The site on this acetoacetate decarboxylase from Alphaproteobacteria poses a problem of mixed chemistry. Its strands and loops place nonpolar proline, methionine and alanine beside charged arginine and aspartate. A binder has to cover the greasy patches without stranding polar groups away from water.

Target sequence: MRYRMPTHFGPMPGPRQGPAGQRYECRDDPRQRIVHAAFAAPADRLARFMPPGFSVARGELHVTFCYMTEIAWLAGRGYNTFGVTIPATYAGADRPVQGDLMLILWENMADPIISGREELGFSKLYCDLPPPMETPGHVVCRASWDGFGFAALRLEGLGDPGEPPPPAAPSEGLLHYKYVPRTGAPGVSDAEYAVLTPAGGGHFRVEESRTAATANLDWRRARWEELPTLCHIVDALADIPLGPCLHASVSTTRGAKDLSDQHILP

Starting binder, a 77-residue miniprotein: SAFAPDDEEMRFYLRYLLKALDKGDIYSLEFRSAANALYAFFGDENPSIAKLYYAVKNAGGDDIEELKERIREILDS

Structure prediction before any mutation:
């Protein structure tokens, strides 16, 4: 029986499970520090990022830095992520699904990148993601690759802990477009489909949340030599004319779901 | 601009590295990420930071006390 590459070393149940194949309930792990901001953006400019079957649901760009610790399937280690999402609708064969289309999720650890791309369909790439600098009044999050800083997010005017504002619109969860290229045939796929990571169904809880008065997101464009694997992505994101910050927050959460309810959308 | 140089943030990452070194940590993802941030965002305008980064990049466990001393010198300057 084979589950994933490399295939030469016997079957292993795989990532997100224990050494004997045991599943984790994730009742109190991982711990996550989450920095999120949403910006207005023209829907017609966001439409360029839509894969087949997707359309822009709202003219918004969302960015999320997440700093995880205590991850059970990594024996208590953590890693950091930087994600970019757009509210989108997938037309679907059965019914429309409205969620948050993940354009890219940068991560600073290879193991979740490999498994996330191959098994879950997340559009993951590597970059360096240092811890956020937090003061009583502001937070700074940064992303870089091999010594080149390409993104920064700054939240200002952090209020006291409180309840987060309600979501602007319902979301069924994260939307992905999985694409597996065929070896030796550029532009041909071996697998290509939409995926939903459903909202809810886990042990997720918010321990603290603070709203920021404003946020600012900057991209730094690069010559190819500075970001040879990323410059086209950063250029495309930097081309988005961002409007005002609609919402920004810093939160701490615990718990998760095991993603067993993730599925292909027809 | 979110990219604007900030002495407060530079000192945050320097203290972050110092805390990790106090625990004998020189190889972790967290340590490397903080060191990379110092170089990527502050190294062009601060020769002491660039020099520290290359000392960290070439270091092993026997270099921990020397690295801590270099960091303290920058923080004290």
């Amino acid at each position: 029986m084979r589950y994933r590459m490399p295939t030469h070393f016997g079957p292993m149940p795989g990532p997100r499970q224990g050494p004997a194949g045991q599943r984790y309930e994730c009742r109190d792990d991982p711990r996550q520090r989450i920095v999120h901001a949403a910006f207005a953006a023209p829907a017609d400019r966001l439409a360029r990022f839509m894969p087949p079957g997707f359309s822009v649901a709202r003219g918004e760009l969302h960015v999320t830095f997440c700093y995880m610790t205590e991850i059970a399937w990594l024996a208590g280690r953590g890693y950091n992520t930087f994600g970019v999402t757009i509210p989108a609708t997938y037309a679907g064969a059965d019914r429309p699904v409205q969620g948050d289309l993940m354009l890219i999720l940068w991560e600073n650890m290879a193991d979740p990148i490999i498994s996330g791309r191959e098994e879950l369909g997340f559009s993951k790439l590597y970059c360096d993601l240092p811890p956020p600098m937090e003061t009583p009044g502001h937070v700074v999050c940064r992303a870089s690759w091999d010594g080149f800083g390409f993104a920064a997010l700054r939240l200002e005017g952090l209020g006291d802990p409180g309840e987060p504002p309600p979501p602007a619109a319902p979301s069924e969860g994260l939307l992905h477009y999985k694409y597996v290229p065929r070896t030796g045939a550029p532009g041909v796929s071996d697998a290509e489909y939409a995926v939903l990571t459903p909202a809810g169904g886990g042990h997720f809880r918010v321990e603290e949340s603070r709203t920021a008065a404003t946020a600012n997101l900057d991209w730094r464009r690069a010559r190819w030599e500075e970001l040879p694997t990323l410059c086209h992505i950063v250029d495309a994101l930097a081309d988005i004319p961002l409007g005002p910050c609609l919402h920004a927050s810093v939160s701490t959460t615990r718990g998760a779901k095991d993603l067993s309810d993730q599925h292909i959308l027809p | 601009s979110a990219f604007a140089p900030d002495d407060e943030e530079m000192r945050f990452y320097l203290r972050y590295l110092l805390k990790a070194l106090d625990k004998g940590d020189i190889y972790s993802l967290e340590f490397r990420s903080a060191a990379n941030a110092l170089y990527a965002f502050f190294g062009d305008e601060n020769p002491s930071i660039a020099k520290l980064y290359y000392a960290v990049k070439n270091a092993g466990g026997d270099d921990i006390e020397e690295l801590k001393e270099r960091i303290r010198e920058i923080l004290d300057s």

All structures and binding outcomes here are computed predictions, not measurements. Each round alters the current lead, the best design so far. Residues named with numbers above 77 belong to the target, and the rest to the binder.

## Round 1: F12G

Q: Binder Phe12, in the first helix, rests against target Pro132 and Met133. Does F12G weaken the predicted interaction?

A: Yes, greatly, so the starting design remains the lead. Glycine only grazes Met133, and neighbouring Tyr13 loses its hydrogen bond to the Pro131 backbone. Removing the ring probably uncovers nonpolar surface, and glycine may also loosen the helix.

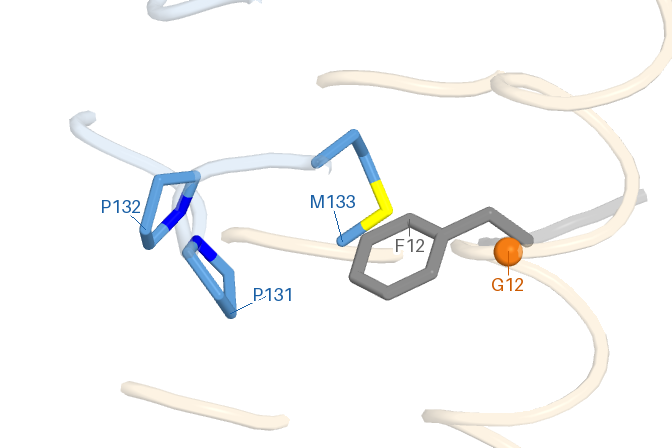
F12G beside target Pro131, Pro132 and Met133, with the old side chain gray, the new residue orange and target residues blue. In every panel, a dashed line is a polar contact in that particular model; only those that persist from model to model count as bonds in the text.

## Round 2: N36R

Q: Binder Asn36, in the second helix, hydrogen-bonds to target Asp128. Does N36R raise binding?

A: It doesn't; predicted binding falls, and Asn36 stays. Arginine does form a salt bridge with Asp128, but the cost of desolvating and ordering its long side chain may outweigh that gain.

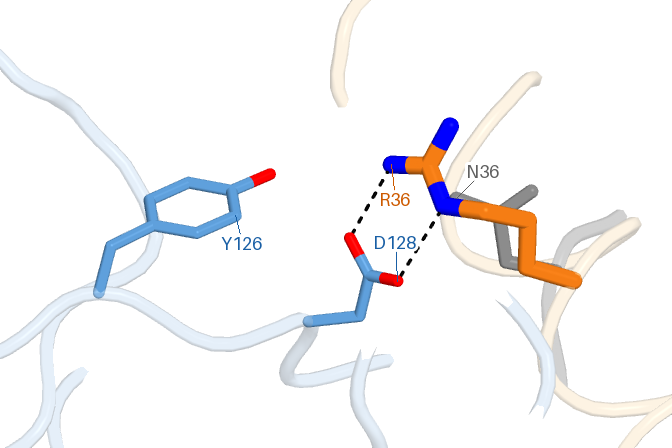
N36R with target Tyr126 and Asp128.

## Round 3: D6Y

Q: Binder Asp6, in the N-terminal loop, just brushes target Arg154. Is the D6Y variant a tighter or looser binder than the current lead?

A: Neither; predicted affinity is about the same, and Asp6 stays. Tyrosine reaches Met133, His138, Val140 and Arg154 and hydrogen-bonds to Glu156, while the loop gains backbone hydrogen bonds. Losses elsewhere may offset this: Ser1 releases Asp218, and Glu9 no longer lies against Val140 and Arg142.

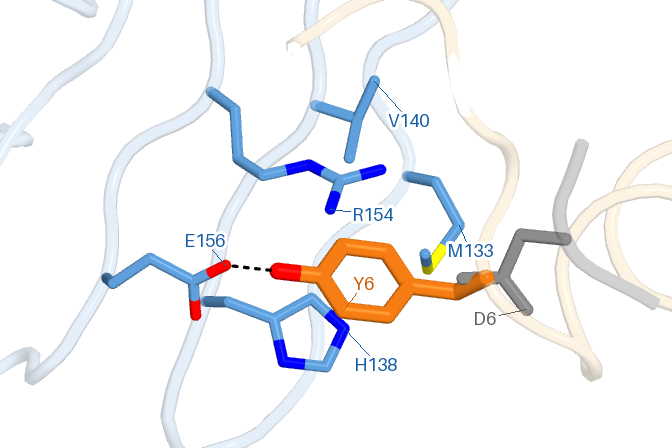
D6Y with target Met133, His138, Val140, Arg154 and Glu156.

## Round 4: P5V

Q: Binder Pro5, in the same loop, makes no lasting contact with the target. P5V would impair recognition: true?

A: Not true; recognition is predicted to improve, and P5V joins the lead. Valine itself only skims Arg142, but the backbone of Ala4 now hydrogen-bonds to that arginine. Removing proline's ring constraint may let the loop settle against the target strand.

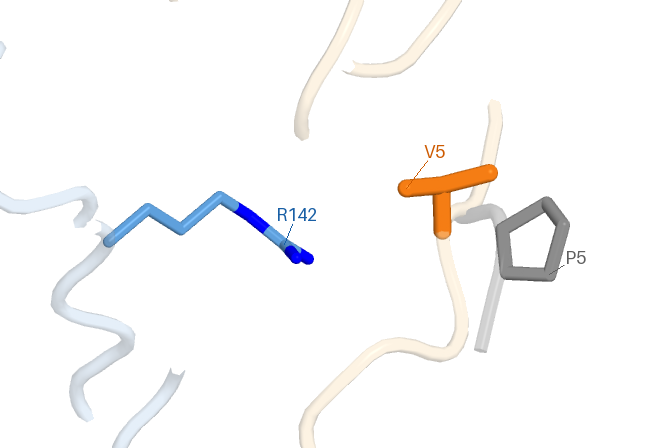
P5V with target Arg142.

## Round 5: L29V

Q: Binder Leu29, in the second helix, contacts target Tyr79, Asn108 and Met109. What consequence does L29V have for binding?

A: Modelled binding becomes stronger, and L29V is carried forward. Valine keeps the same partners, while Ser33 gains a hydrogen bond to Asn108, the Ala2 backbone bonds to Arg142, and Phe12 reaches Pro131. Tyr13 loses its bond to the Pro131 backbone. The shorter side chain may let the binder seat itself better overall.

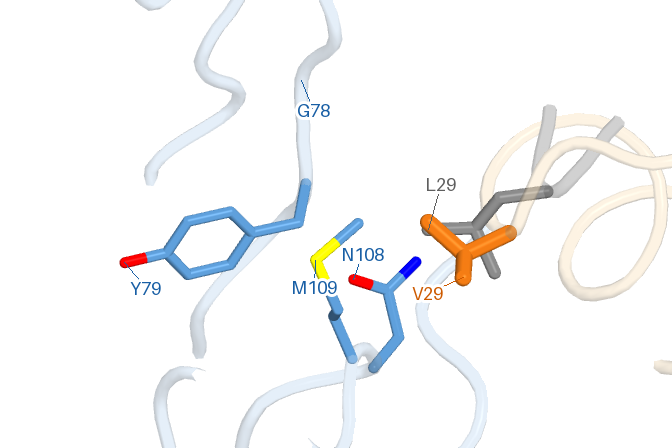
L29V with target Gly78, Tyr79, Asn108 and Met109.

## Round 6: S33R

Q: Binder Ser33, a helical turn further along, sits against target Asp128 and Leu129 and hydrogen-bonds to Asn108 and the Leu129 backbone. Does S33R reduce binding?

A: Yes, predicted binding drops sharply, and Ser33 stays. The variant cannot be placed reliably on the target, so its contacts are unknown. Arginine is plausibly too large for the space serine occupies.

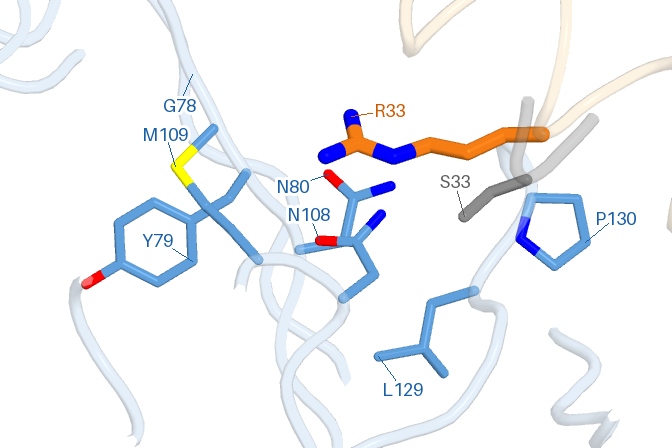
S33R with target residues including Asn108, Met109, Leu129 and Pro130.

## Round 7: F12W

Q: Binder Phe12 now covers target Pro131, Pro132 and Met133. Does F12W weaken the interaction?

A: Yes, the computed interaction is far weaker, and Phe12 stays. Tryptophan touches the same residues, but contacts shift elsewhere: Tyr13 regains its bond to Pro131, while Ala2 loses Arg142, Glu8 loses Met133 and Val29 loses Tyr79. The larger ring may nudge the binder out of position, though the contacts alone do not explain so large a drop.

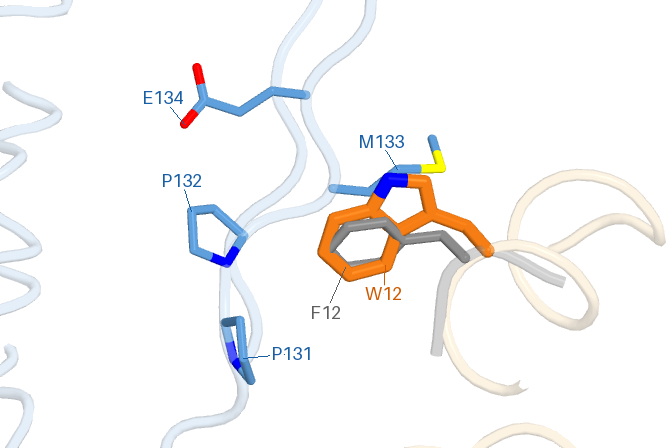
F12W with target Pro131, Pro132, Met133 and Glu134.

## Round 8: E8Q

Q: Binder Glu8, in the first helix, leans on target Met133. Does E8Q raise binding?

A: It doesn't; predicted binding is essentially flat, and Glu8 stays. Glutamine lightly brushes Met133 and Thr135, and the Ala4 backbone gains a hydrogen bond to Arg154. The negative charge here seems to matter little.

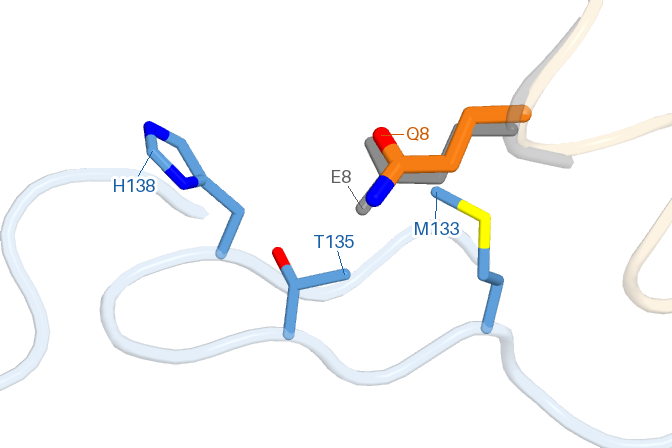
E8Q with target Met133, Thr135 and His138.

## Round 9: A40T

Q: Binder Ala40, in the second helix, lies against target Gly147. Relative to the current lead, is the A40T variant tighter or looser?

A: Neither; its modelled affinity roughly matches the lead's, and Ala40 stays. Threonine also meets Gly147, with gains and losses elsewhere. Its extra methyl and hydroxyl apparently fit but find no new partner.

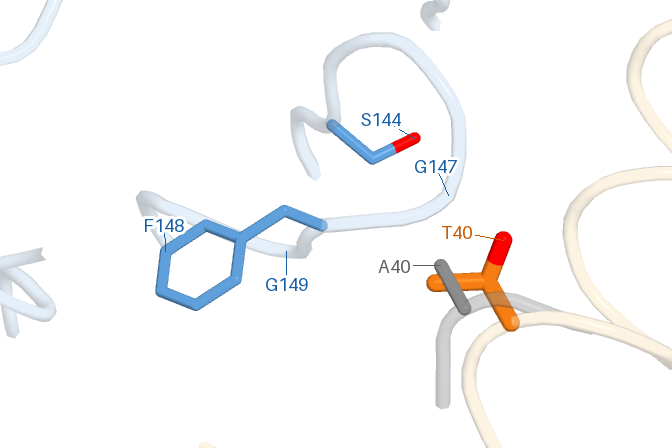
A40T with target Ser144, Gly147, Phe148 and Gly149.

## Round 10: F41W

Q: Binder Phe41, in the second helix, rests on target Arg142 and Gly149. Is it true that F41W would impair recognition?

A: No; recognition is expected to improve, and F41W enters the lead. Tryptophan keeps those partners and extends to Ala151. The Phe3 backbone gains a hydrogen bond to Arg142, although Glu8 slips off Met133. Glycine and alanine probably leave a shallow surface that the broader ring covers better.

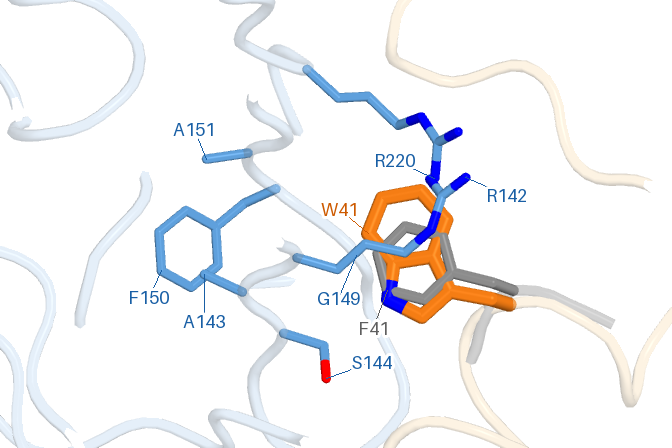
F41W with target residues including Arg142, Gly149 and Ala151.

## Round 11: F12I

Q: Binder Phe12 still spans target Pro131, Pro132 and Met133. What does F12I do to binding?

A: Predicted binding becomes much weaker, and the lead is unchanged. Isoleucine holds Met133 but misses the prolines, and the Phe3 bond to Arg142 is among the losses elsewhere. Hydrophobicity alone seems insufficient, perhaps because a flat aromatic face stacks especially well on proline rings.

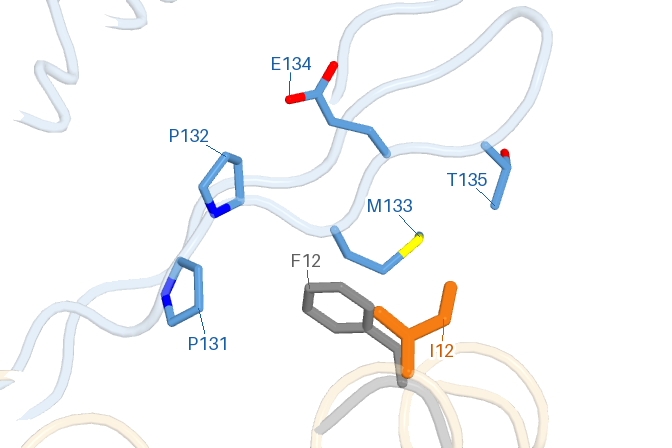
F12I with target Pro131 through Thr135.

## Round 12: S1H and F3E

Q: Binder Ser1 hydrogen-bonds to target Asp218. Nearby Phe3 nestles against Phe150 to Ala152 and Asp218 to Arg220, its backbone bonded to Arg142. Do S1H and F3E together reduce binding?

A: Yes, computed binding falls steeply, and neither is kept. Neither new residue holds on to the target, and Ala2 loses Arg142, Ala152 and Leu153. A carboxylate probably suits this partly nonpolar patch beside Asp218 poorly, but the effects of the two substitutions cannot be separated.

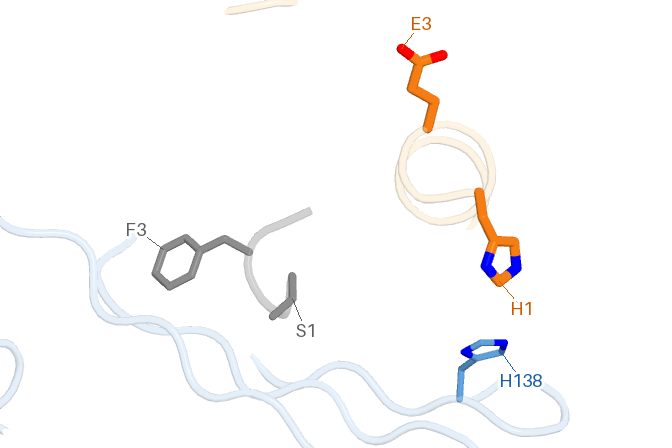
S1H and F3E with target His138, the old binder laid onto the new pose.

## Round 13: V29S

Q: Binder Val29 now touches target Tyr79 and Met109. Does V29S weaken the interaction?

A: No, the predicted interaction is essentially unaffected, and Val29 stays. Serine contacts Asn108 and Met109 and hydrogen-bonds with Asn108. Polar bonding may make up for lost nonpolar contact, suggesting that small size matters more here than greasiness.

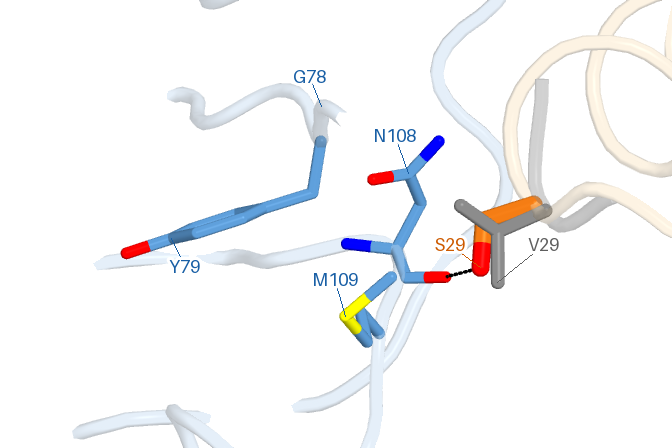
V29S with target Gly78, Tyr79, Asn108 and Met109.

## Round 14: F12V

Q: The ring of binder Phe12 lies across target Pro131, Pro132 and Met133. Does F12V raise binding?

A: It doesn't; it lowers modelled binding greatly, and Phe12 stays. Like isoleucine, valine reaches only Met133. Leaving the prolines uncovered is the likely cost, and valine's weaker preference for helices may add to it.

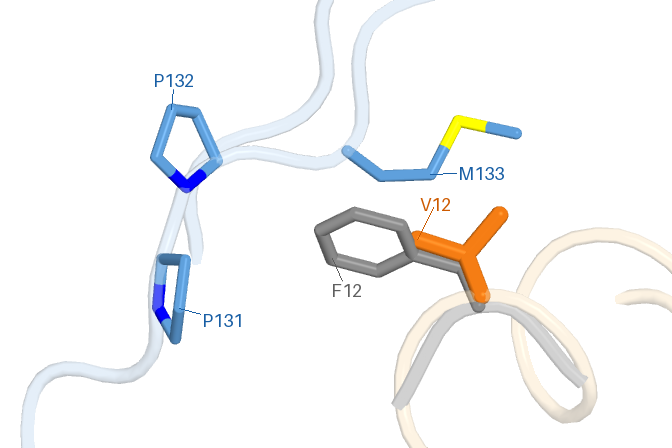
F12V with target Pro131, Pro132 and Met133.

## Round 15: F3L and E30N

Q: Binder Phe3 lies on target Phe150 to Ala152 and Asp218 to Arg220, while Glu30, in the second helix, hydrogen-bonds to the Gly78 backbone. With F3L and E30N together, is the variant tighter or looser than the current lead?

A: Tighter, by prediction, and both are kept. Leucine retains Asp218 to Arg220 and the backbone bond to Arg142 but gives up Phe150 to Ala152. Asn30 trades Gly78 for hydrogen bonds to Asn80 and Asn108. Tyr39 regains Gly147, and Ser1 releases Asp218. The new amide bonds may help while leucine preserves enough nonpolar contact, but neither substitution can be credited alone.

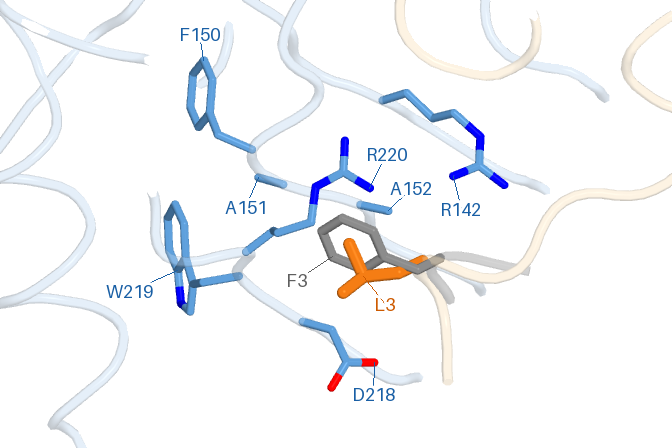
F3L with target Arg142, Phe150 to Ala152 and Asp218 to Arg220.

## The resulting design

The best design carries F3L, P5V, L29V, E30N and F41W. It is predicted to bind far better than the start, with a confidently modelled interface.

Final sequence: SALAVDDEEMRFYLRYLLKALDKGDIYSVNFRSAANALYAWFGDENPSIAKLYYAVKNAGGDDIEELKERIREILDS

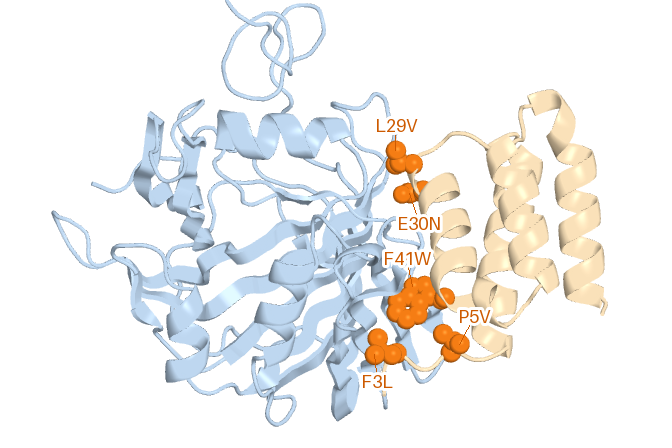
The whole final complex, target pale blue and binder pale orange, with side chains that differ from the start as orange spheres.

## What this target wants

The predictions most clearly favor phenylalanine at binder position 12, over target Pro131 to Met133. Both shape and size appear to count, since glycine, valine, isoleucine and tryptophan all fare far worse.

Along the second helix, they favor tryptophan at 41, a compact residue such as valine or serine at 29, and short polar side chains at Ser33 and Asn36. In the N-terminal loop, they favor valine over proline at 5, a backbone able to hydrogen-bond to target Arg142, and probably a nonpolar residue at 3. Leu3 and Asn30 are supported only as a pair. The substitutions tried at 6, 8 and 40 make little predicted difference.

The predictions argue against replacing Phe12, against combining histidine at 1 with glutamate at 3, and against arginine at 33 or 36, even where it offers a salt bridge.